The target is UbiX, a flavin prenyltransferase, and the binder is a helical miniprotein of 70 residues.

Target sequence: MRIIVAVTGASGINYALALLEELKHQKIEVHLIISEWASVVLKKETNKKINDLKKLAHKTYSNTNLAASISSSSFLVDGMIIIPSSIKTISEIVHAHTNTLITRCADNMLKIKKPLVIGLRETPLSGPTLENLWELSLYGAIIFPLSPAFYHNPKKISDLEAFITGKALDLLGIKNNTFNRWETK

Starting binder: GAAELRRRLREIKALLAGVRGASEAEKARLYRFMSSVYEQILESDDDSEEMDELMDTIQDYFLLYEELTQ

Computed backbone of the complex, before any changes:
Amino acid sequence: MRIIVAVTGASGINYALALLEELKHQKIEVHLIISEWASVVLKKETNKKINDLKKLAHKTYSNTNLAASISSSSFLVDGMIIIPSSIKTISEIVHAHTNTLITRCADNMLKIKKPLVIGLRETPLSGPTLENLWELSLYGAIIFPLSPAFYHNPKKISDLEAFITGKALDLLGIKNNTFNRWETK
Amino acid sequence: GAAELRRRLREIKALLAGVRGASEAEKARLYRFMSSVYEQILESDDDSEEMDELMDTIQDYFLLYEELTQ
């Protein structure tokens, strides 16, 4: 199974780290895109180095590399997740601005009707952003707020990250057991 | 090699030192250059200490650029 994971310059990069660790554990072929602003967020929010993320992926790309193999819709992938997604990235995708690797890959998912999961952490949301998200959902994107539930009795931050990871994997069609599901209490 | 990476590191550090006084047009041009360097080092298989230091310096530039243009 082949998945594109894109990390943009929004708060919440710990969710991307948790997801990447689980994808690596499950031996999923991950193609990782890290924007310049995501690299800054990584430095501000974590003690991790860029190489710590690269080690979790099959291949890593800059958002500026429009020549990358994953930029072609002929390079078949099973889905894409943007986690976290900046409001800028959301606006670019909904308006078909494909001037970066992330937006081109996302547009490919919409064109070929593969899963595109938009991991949104931003709060609060403006009216224009809500309109963009609504339109994206009509185009087939999956709007995924990075807001964990508490019914799994979390005791530490990593329990919240595990919940988000499990829900993200569900949306990508990847079996997982990272959190206690409601029906199994 | 290591000598080439050391030369690049010195060049990048010199550009970083001058960015505070640069015009808006110059800052944008420097950002595009640093983005091209970021792409090169991010997609490289080189995991040397020199490459790590170059990446650290590029990340510092992006952070400073954001502060100066926000």

The site spans the target's helical residues from Glu36 to Lys54, strand residues Ile34, Thr60 and Tyr61, and nearby loops. The binder meets it mainly with its second and third helices. All structures and binding effects here are computed predictions, not experimental findings. Each design is made from and compared with the reference, the best sequence so far, initially the starting binder. Mutated residues always belong to the binder.

Phenylalanine in place of Leu42 is likely a setback. The leucine nestles against the target's Ile34, Lys54, Thr60, Tyr61 and Ser62. The ring keeps these partners and adds Ile50, but binder Tyr38 loses its hydrogen bonds to the backbone of target Ile34 and Ser35. The extra bulk may displace this neighbor.

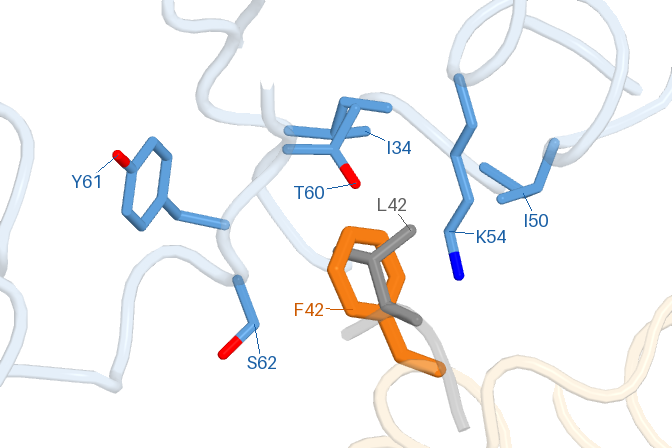
Phenylalanine (orange) in place of Leu42 (gray), with target residues in blue, including Ile34, Ile50 and Tyr61. In every panel, a dashed line is a polar contact in that particular model; some don't hold up in repeat predictions, and the text doesn't count them.

The sequence containing tryptophan in place of Ile41, leucine in place of Glu43 and glutamate in place of Gln59 is predicted to bind much more loosely. No reliable bound structure emerges. In the reference, Ile41 only grazes the target, while Glu43 hydrogen-bonds to target Asn65 and the Ser62 backbone, and Gln59 to the Ser39 backbone. Leucine cannot make such side-chain bonds, though no one mutation can be singled out.

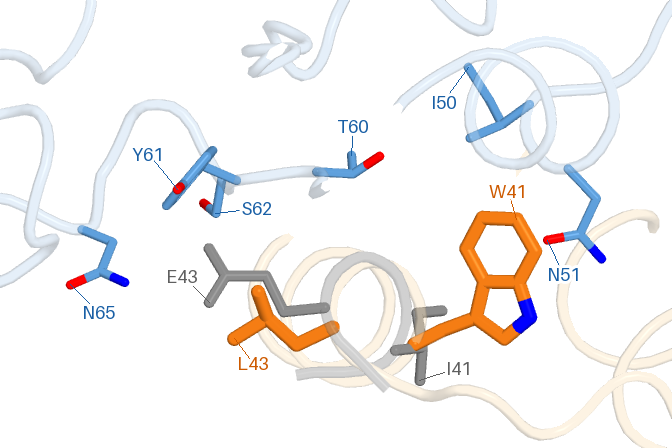
Leucine in place of Glu43 and tryptophan in place of Ile41, with target Ile50, Tyr61, Ser62 and Asn65.

With arginine in place of Ser35, glutamine in place of Asp47 and isoleucine in place of Phe62, predicted binding falls sharply. Arginine touches target Glu36 without the serine's hydrogen bond, and isoleucine gives up the ring's contact with that same residue. Binder Tyr38 also loses its backbone bonds. Glutamine reaches target Lys55, apparently too little to compensate.

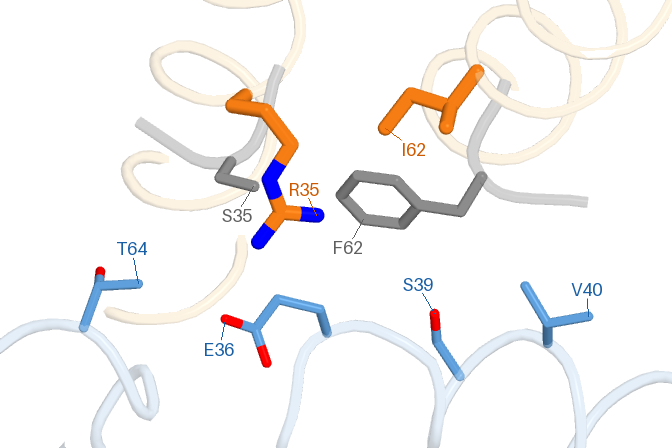
Arginine in place of Ser35 and isoleucine in place of Phe62, with target Glu36, Ser39 and Val40.

For modelled binding, leucine in place of Phe62 is detrimental. Leucine still touches target Glu36 and adds Val40, yet binder Tyr38 again loses its backbone bonds. The aromatic ring may help keep both helices seated around Glu36.

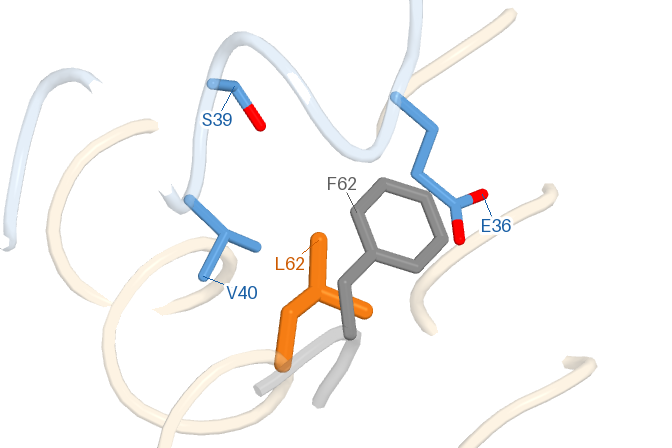
Leucine in place of Phe62, with target Glu36, Ser39 and Val40.

In the variant with phenylalanine in place of Ser35, tyrosine in place of Asp56 and valine in place of Phe62, the binder's predicted hold is far weaker. Its position on the target becomes uncertain. The mutations remove a hydrogen-bond partner and a ring from beside target Glu36, along with the charge that pairs with Lys49. Any of these losses could contribute.

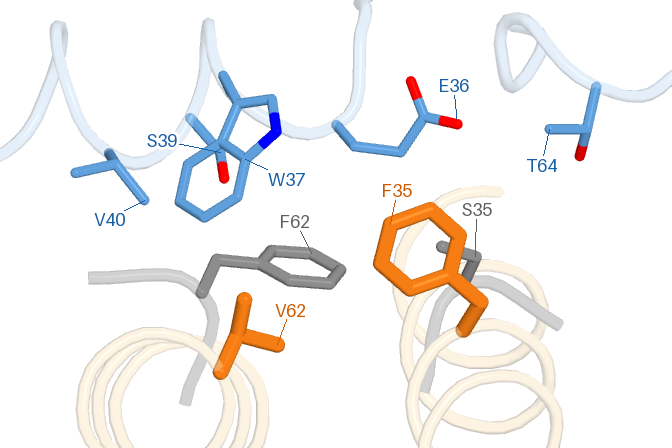
Valine in place of Phe62 and phenylalanine in place of Ser35, with target Glu36, Trp37 and Val40.

Combining leucine in place of Tyr38, glutamate in place of Asp60 and serine in place of Glu66 is likely a major setback. Tyrosine bonds to the target backbone and lies against Ser35, Glu36, Ser39 and Ser62, whereas leucine, shorter and without a hydroxyl, retains only Glu36. The salt bridge from position 60 to target Lys43 also disappears, while serine preserves the contact with Trp37.

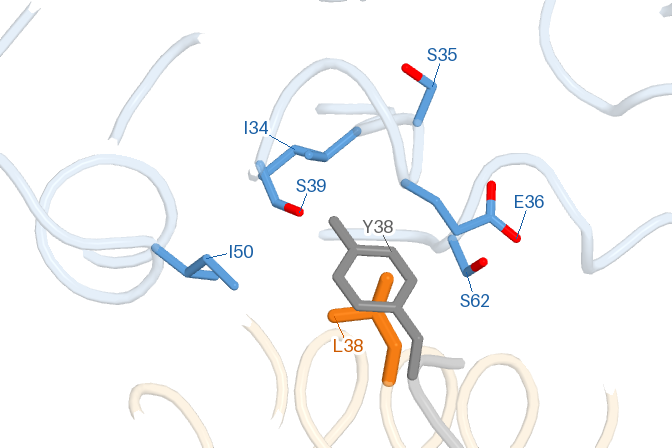
Leucine in place of Tyr38, with target Ile34, Ser35, Glu36 and Ser39.

The sequence containing methionine in place of Leu42, glutamate in place of Ser44 and threonine in place of Phe62 is expected to bind more loosely. Methionine reaches target Ile50 but no longer lies against Lys54, Thr60 or Tyr61, so it may fit less well than branched leucine. Position 44 keeps its bond to target Lys54, which uses the binder's backbone, and threonine touches Glu36, Trp37 and Val40. The separate effects are unresolved.

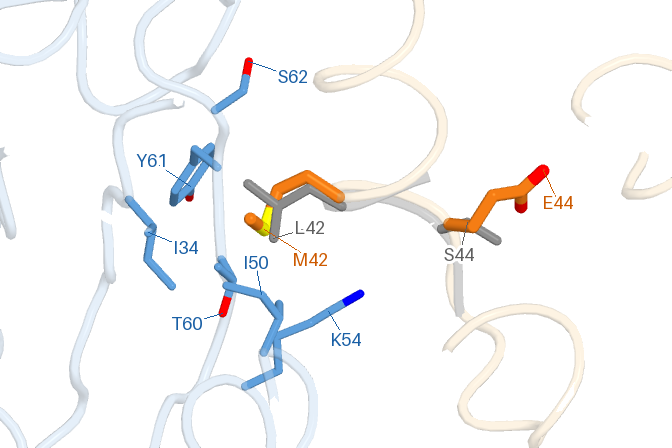
Methionine in place of Leu42 and glutamate in place of Ser44, with target Ile34, Ile50, Lys54 and Tyr61.

With tyrosine in place of Glu43, computed binding falls. Tyrosine reproduces the glutamate's contacts with target Tyr61, Ser62 and Asn65, including the hydrogen bonds. However, binder Tyr38, Glu39 and Leu42 lose contact with target Ser62, Asn65 and Ile34, respectively, suggesting that the helix shifts to accommodate the ring.

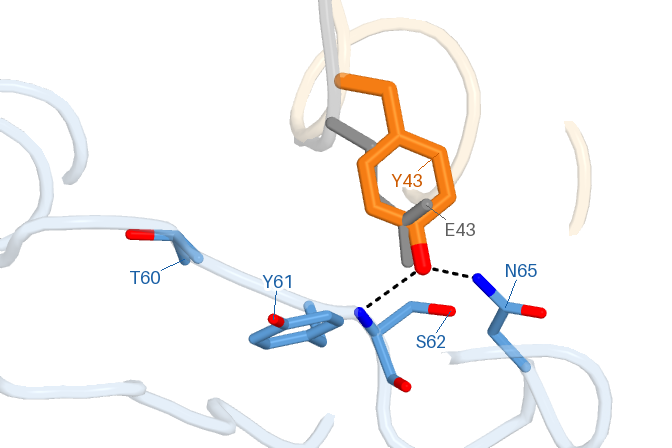
Tyrosine in place of Glu43, with target Tyr61, Ser62 and Asn65.

For predicted binding, the combination of methionine in place of Ser35, serine in place of Tyr38 and glutamine in place of Glu39 is highly detrimental. Glutamine preserves the contacts with target Ser62, Thr64 and Asn65, but methionine forfeits the hydrogen bond to Glu36. Serine at 38 scarcely reaches the target, and binder Leu42 loosens from Lys54 and Tyr61. The missing tyrosine is a plausible cause, though it is not tested alone.

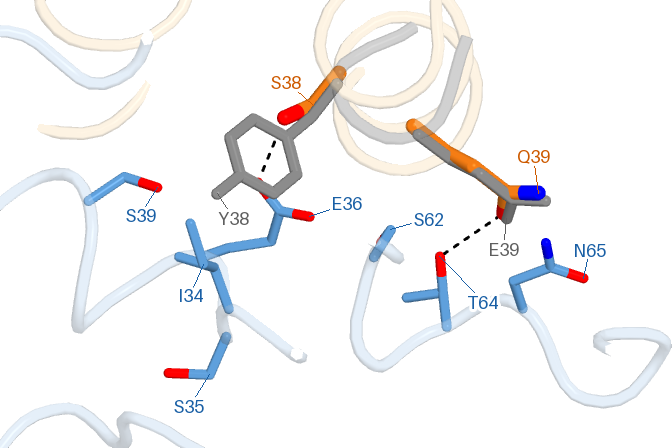
Serine in place of Tyr38 and glutamine in place of Glu39, with target Ile34, Glu36, Ser62 and Thr64.

In the variant with glutamate in place of Asp60, the modelled hold is essentially unchanged. The longer side chain loses the salt bridge to target Lys43, so that pairing seems dispensable. This points toward the other mutations, especially the loss of Tyr38, in the earlier design that included this one.

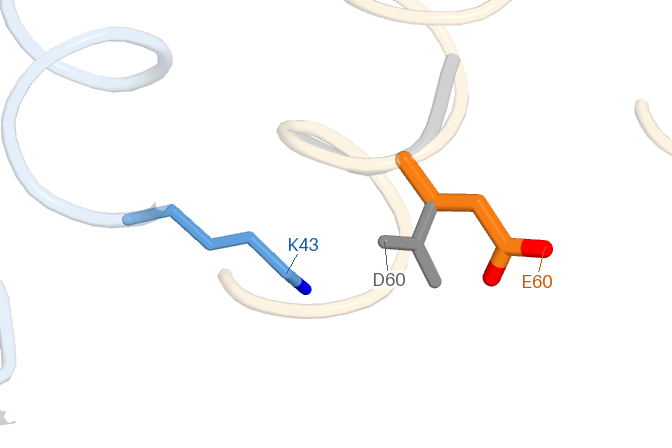
Glutamate in place of Asp60, with target Lys43.

Isoleucine in place of Glu43 is likely a step backward. Its nonpolar side chain cannot hydrogen-bond to target Ser62 or Asn65 and only brushes Lys54 and Thr60. Binder Leu42 also loses packing against Ile34 and Lys54. This polar edge seems to suit a slender hydrogen-bonding residue.

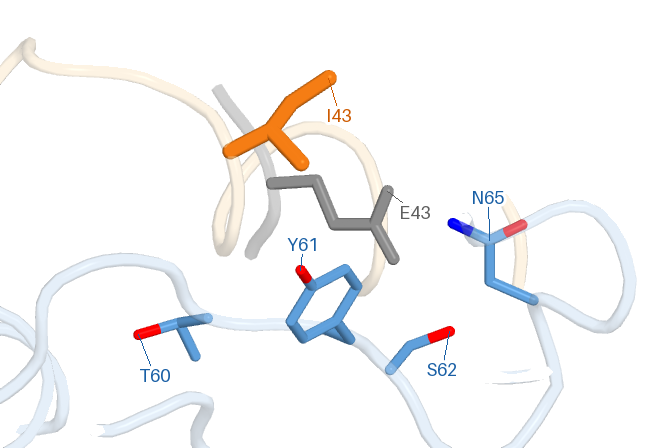
Isoleucine in place of Glu43, with target Thr60, Tyr61, Ser62 and Asn65.

The sequence containing glutamate in place of Leu63 is predicted to bind more tightly. Leucine rests against target Val40 and Lys44. Glutamate keeps both contacts and adds a salt bridge to Lys44, probably gaining by matching the lysine's charge as well as its hydrocarbon stem. This design becomes the reference.

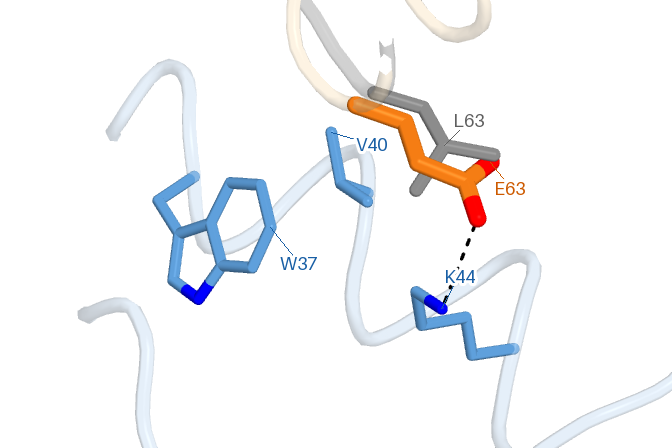
Glutamate in place of Leu63, with target Trp37, Val40 and Lys44.

With phenylalanine in place of Leu42, now alongside Glu63, predicted binding falls steeply. As before, the ring adds target Ile50 while binder Tyr38 loses its bonds to the Ile34 and Ser35 backbone. The repetition supports the idea that this position has a size limit.

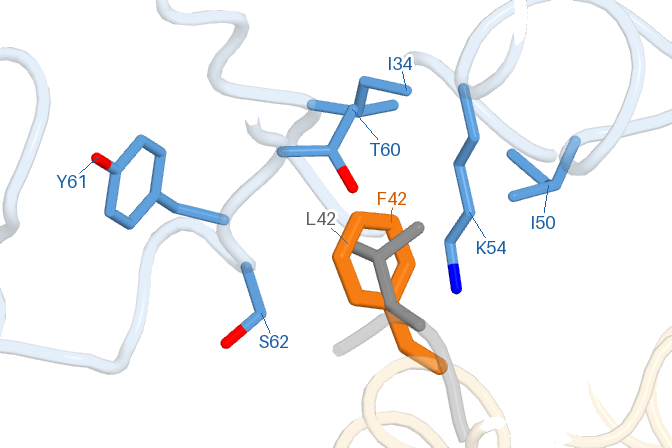
Phenylalanine in place of Leu42, with target Ile34, Ile50, Lys54 and Tyr61.

For computed binding, the combination of leucine in place of Glu39, aspartate in place of Glu43 and phenylalanine in place of Glu66 is detrimental. Leucine drops the hydrogen bond to target Thr64, and phenylalanine stays against Trp37. Aspartate keeps the charge but loses Tyr61, Ser62 and Asn65, presumably because it is too short. Binder Tyr38 and Leu42 also lose part of their grip.

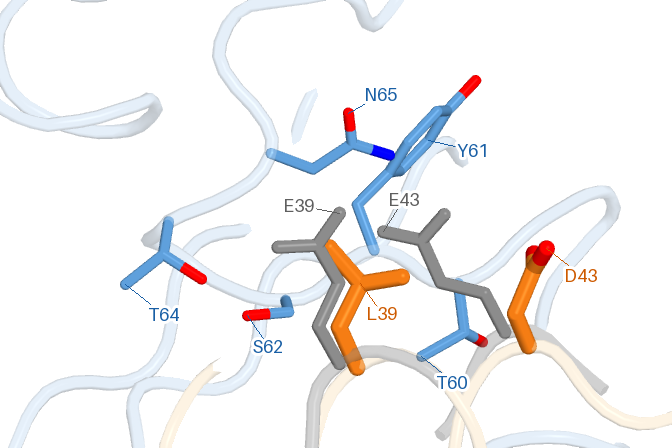
Leucine in place of Glu39 and aspartate in place of Glu43, with target Tyr61, Ser62, Thr64 and Asn65.

In the variant with serine in place of Asp56, the expected hold is about the same. In the current reference this aspartate pairs with target Lys43. Serine hydrogen-bonds to that lysine instead, and binder Asp52 gains a salt bridge to target Lys49, which may balance the exchange. The reference keeps Asp56.

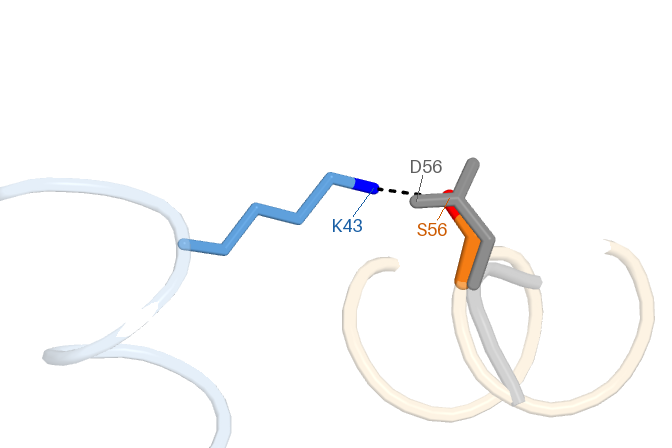
Serine in place of Asp56, with target Lys43.

Combining glutamate in place of Lys13, alanine in place of Glu39 and alanine in place of Glu66 is likely an improvement. Position 13, on the first helix, has no lasting contact with the target before or after. Ala39 gives up the hydrogen bond to target Thr64, and Ala66 still touches Trp37. Binder Glu43 gains a further hydrogen bond to target Ser62 and binder Ser35 settles against Glu36, while Glu63 leaves Val40. Smaller side chains may let the helices sit better, but the contacts do not show which mutation matters. All three are kept.

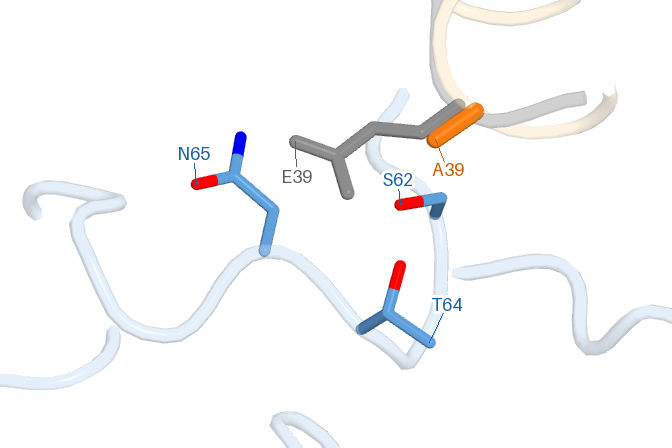
Alanine in place of Glu39, with target Ser62, Thr64 and Asn65.

This design, carrying Glu13, Ala39, Glu63 and Ala66, is the best overall. Its interface is modelled with confidence, and it is predicted to bind far better than the starting binder.

Final binder: GAAELRRRLREIEALLAGVRGASEAEKARLYRFMSSVYAQILESDDDSEEMDELMDTIQDYFELYAELTQ

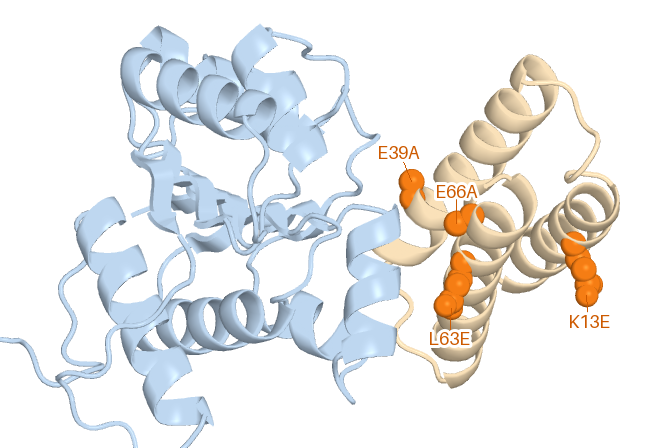
The final complex, with the target pale blue, the binder pale orange and side chains that differ from the start as orange spheres.

For this target, the predictions favor a second helix anchored by Tyr38, bonded to the backbone of target Ile34 and Ser35, and by Leu42, fitted between Ile34, Lys54 and the Thr60 strand. Binder position 43 does best with glutamate, long and polar enough to engage target Ser62 and Asn65. On the third helix, they favor an aromatic ring at 62 against target Glu36 and glutamate at 63 facing Lys44. Binder Ser35 and Gln59 supply hydrogen bonds worth retaining, although neither is tested alone. Positions 39 and 66 accept alanine, and the salt bridges from 56 and 60 each appear expendable. The changes to avoid are extra bulk at 42, a shorter, nonpolar or aromatic residue at 43, and smaller side chains at 38 or 62, especially where a new contact comes at the cost of Tyr38's bonds to the target backbone.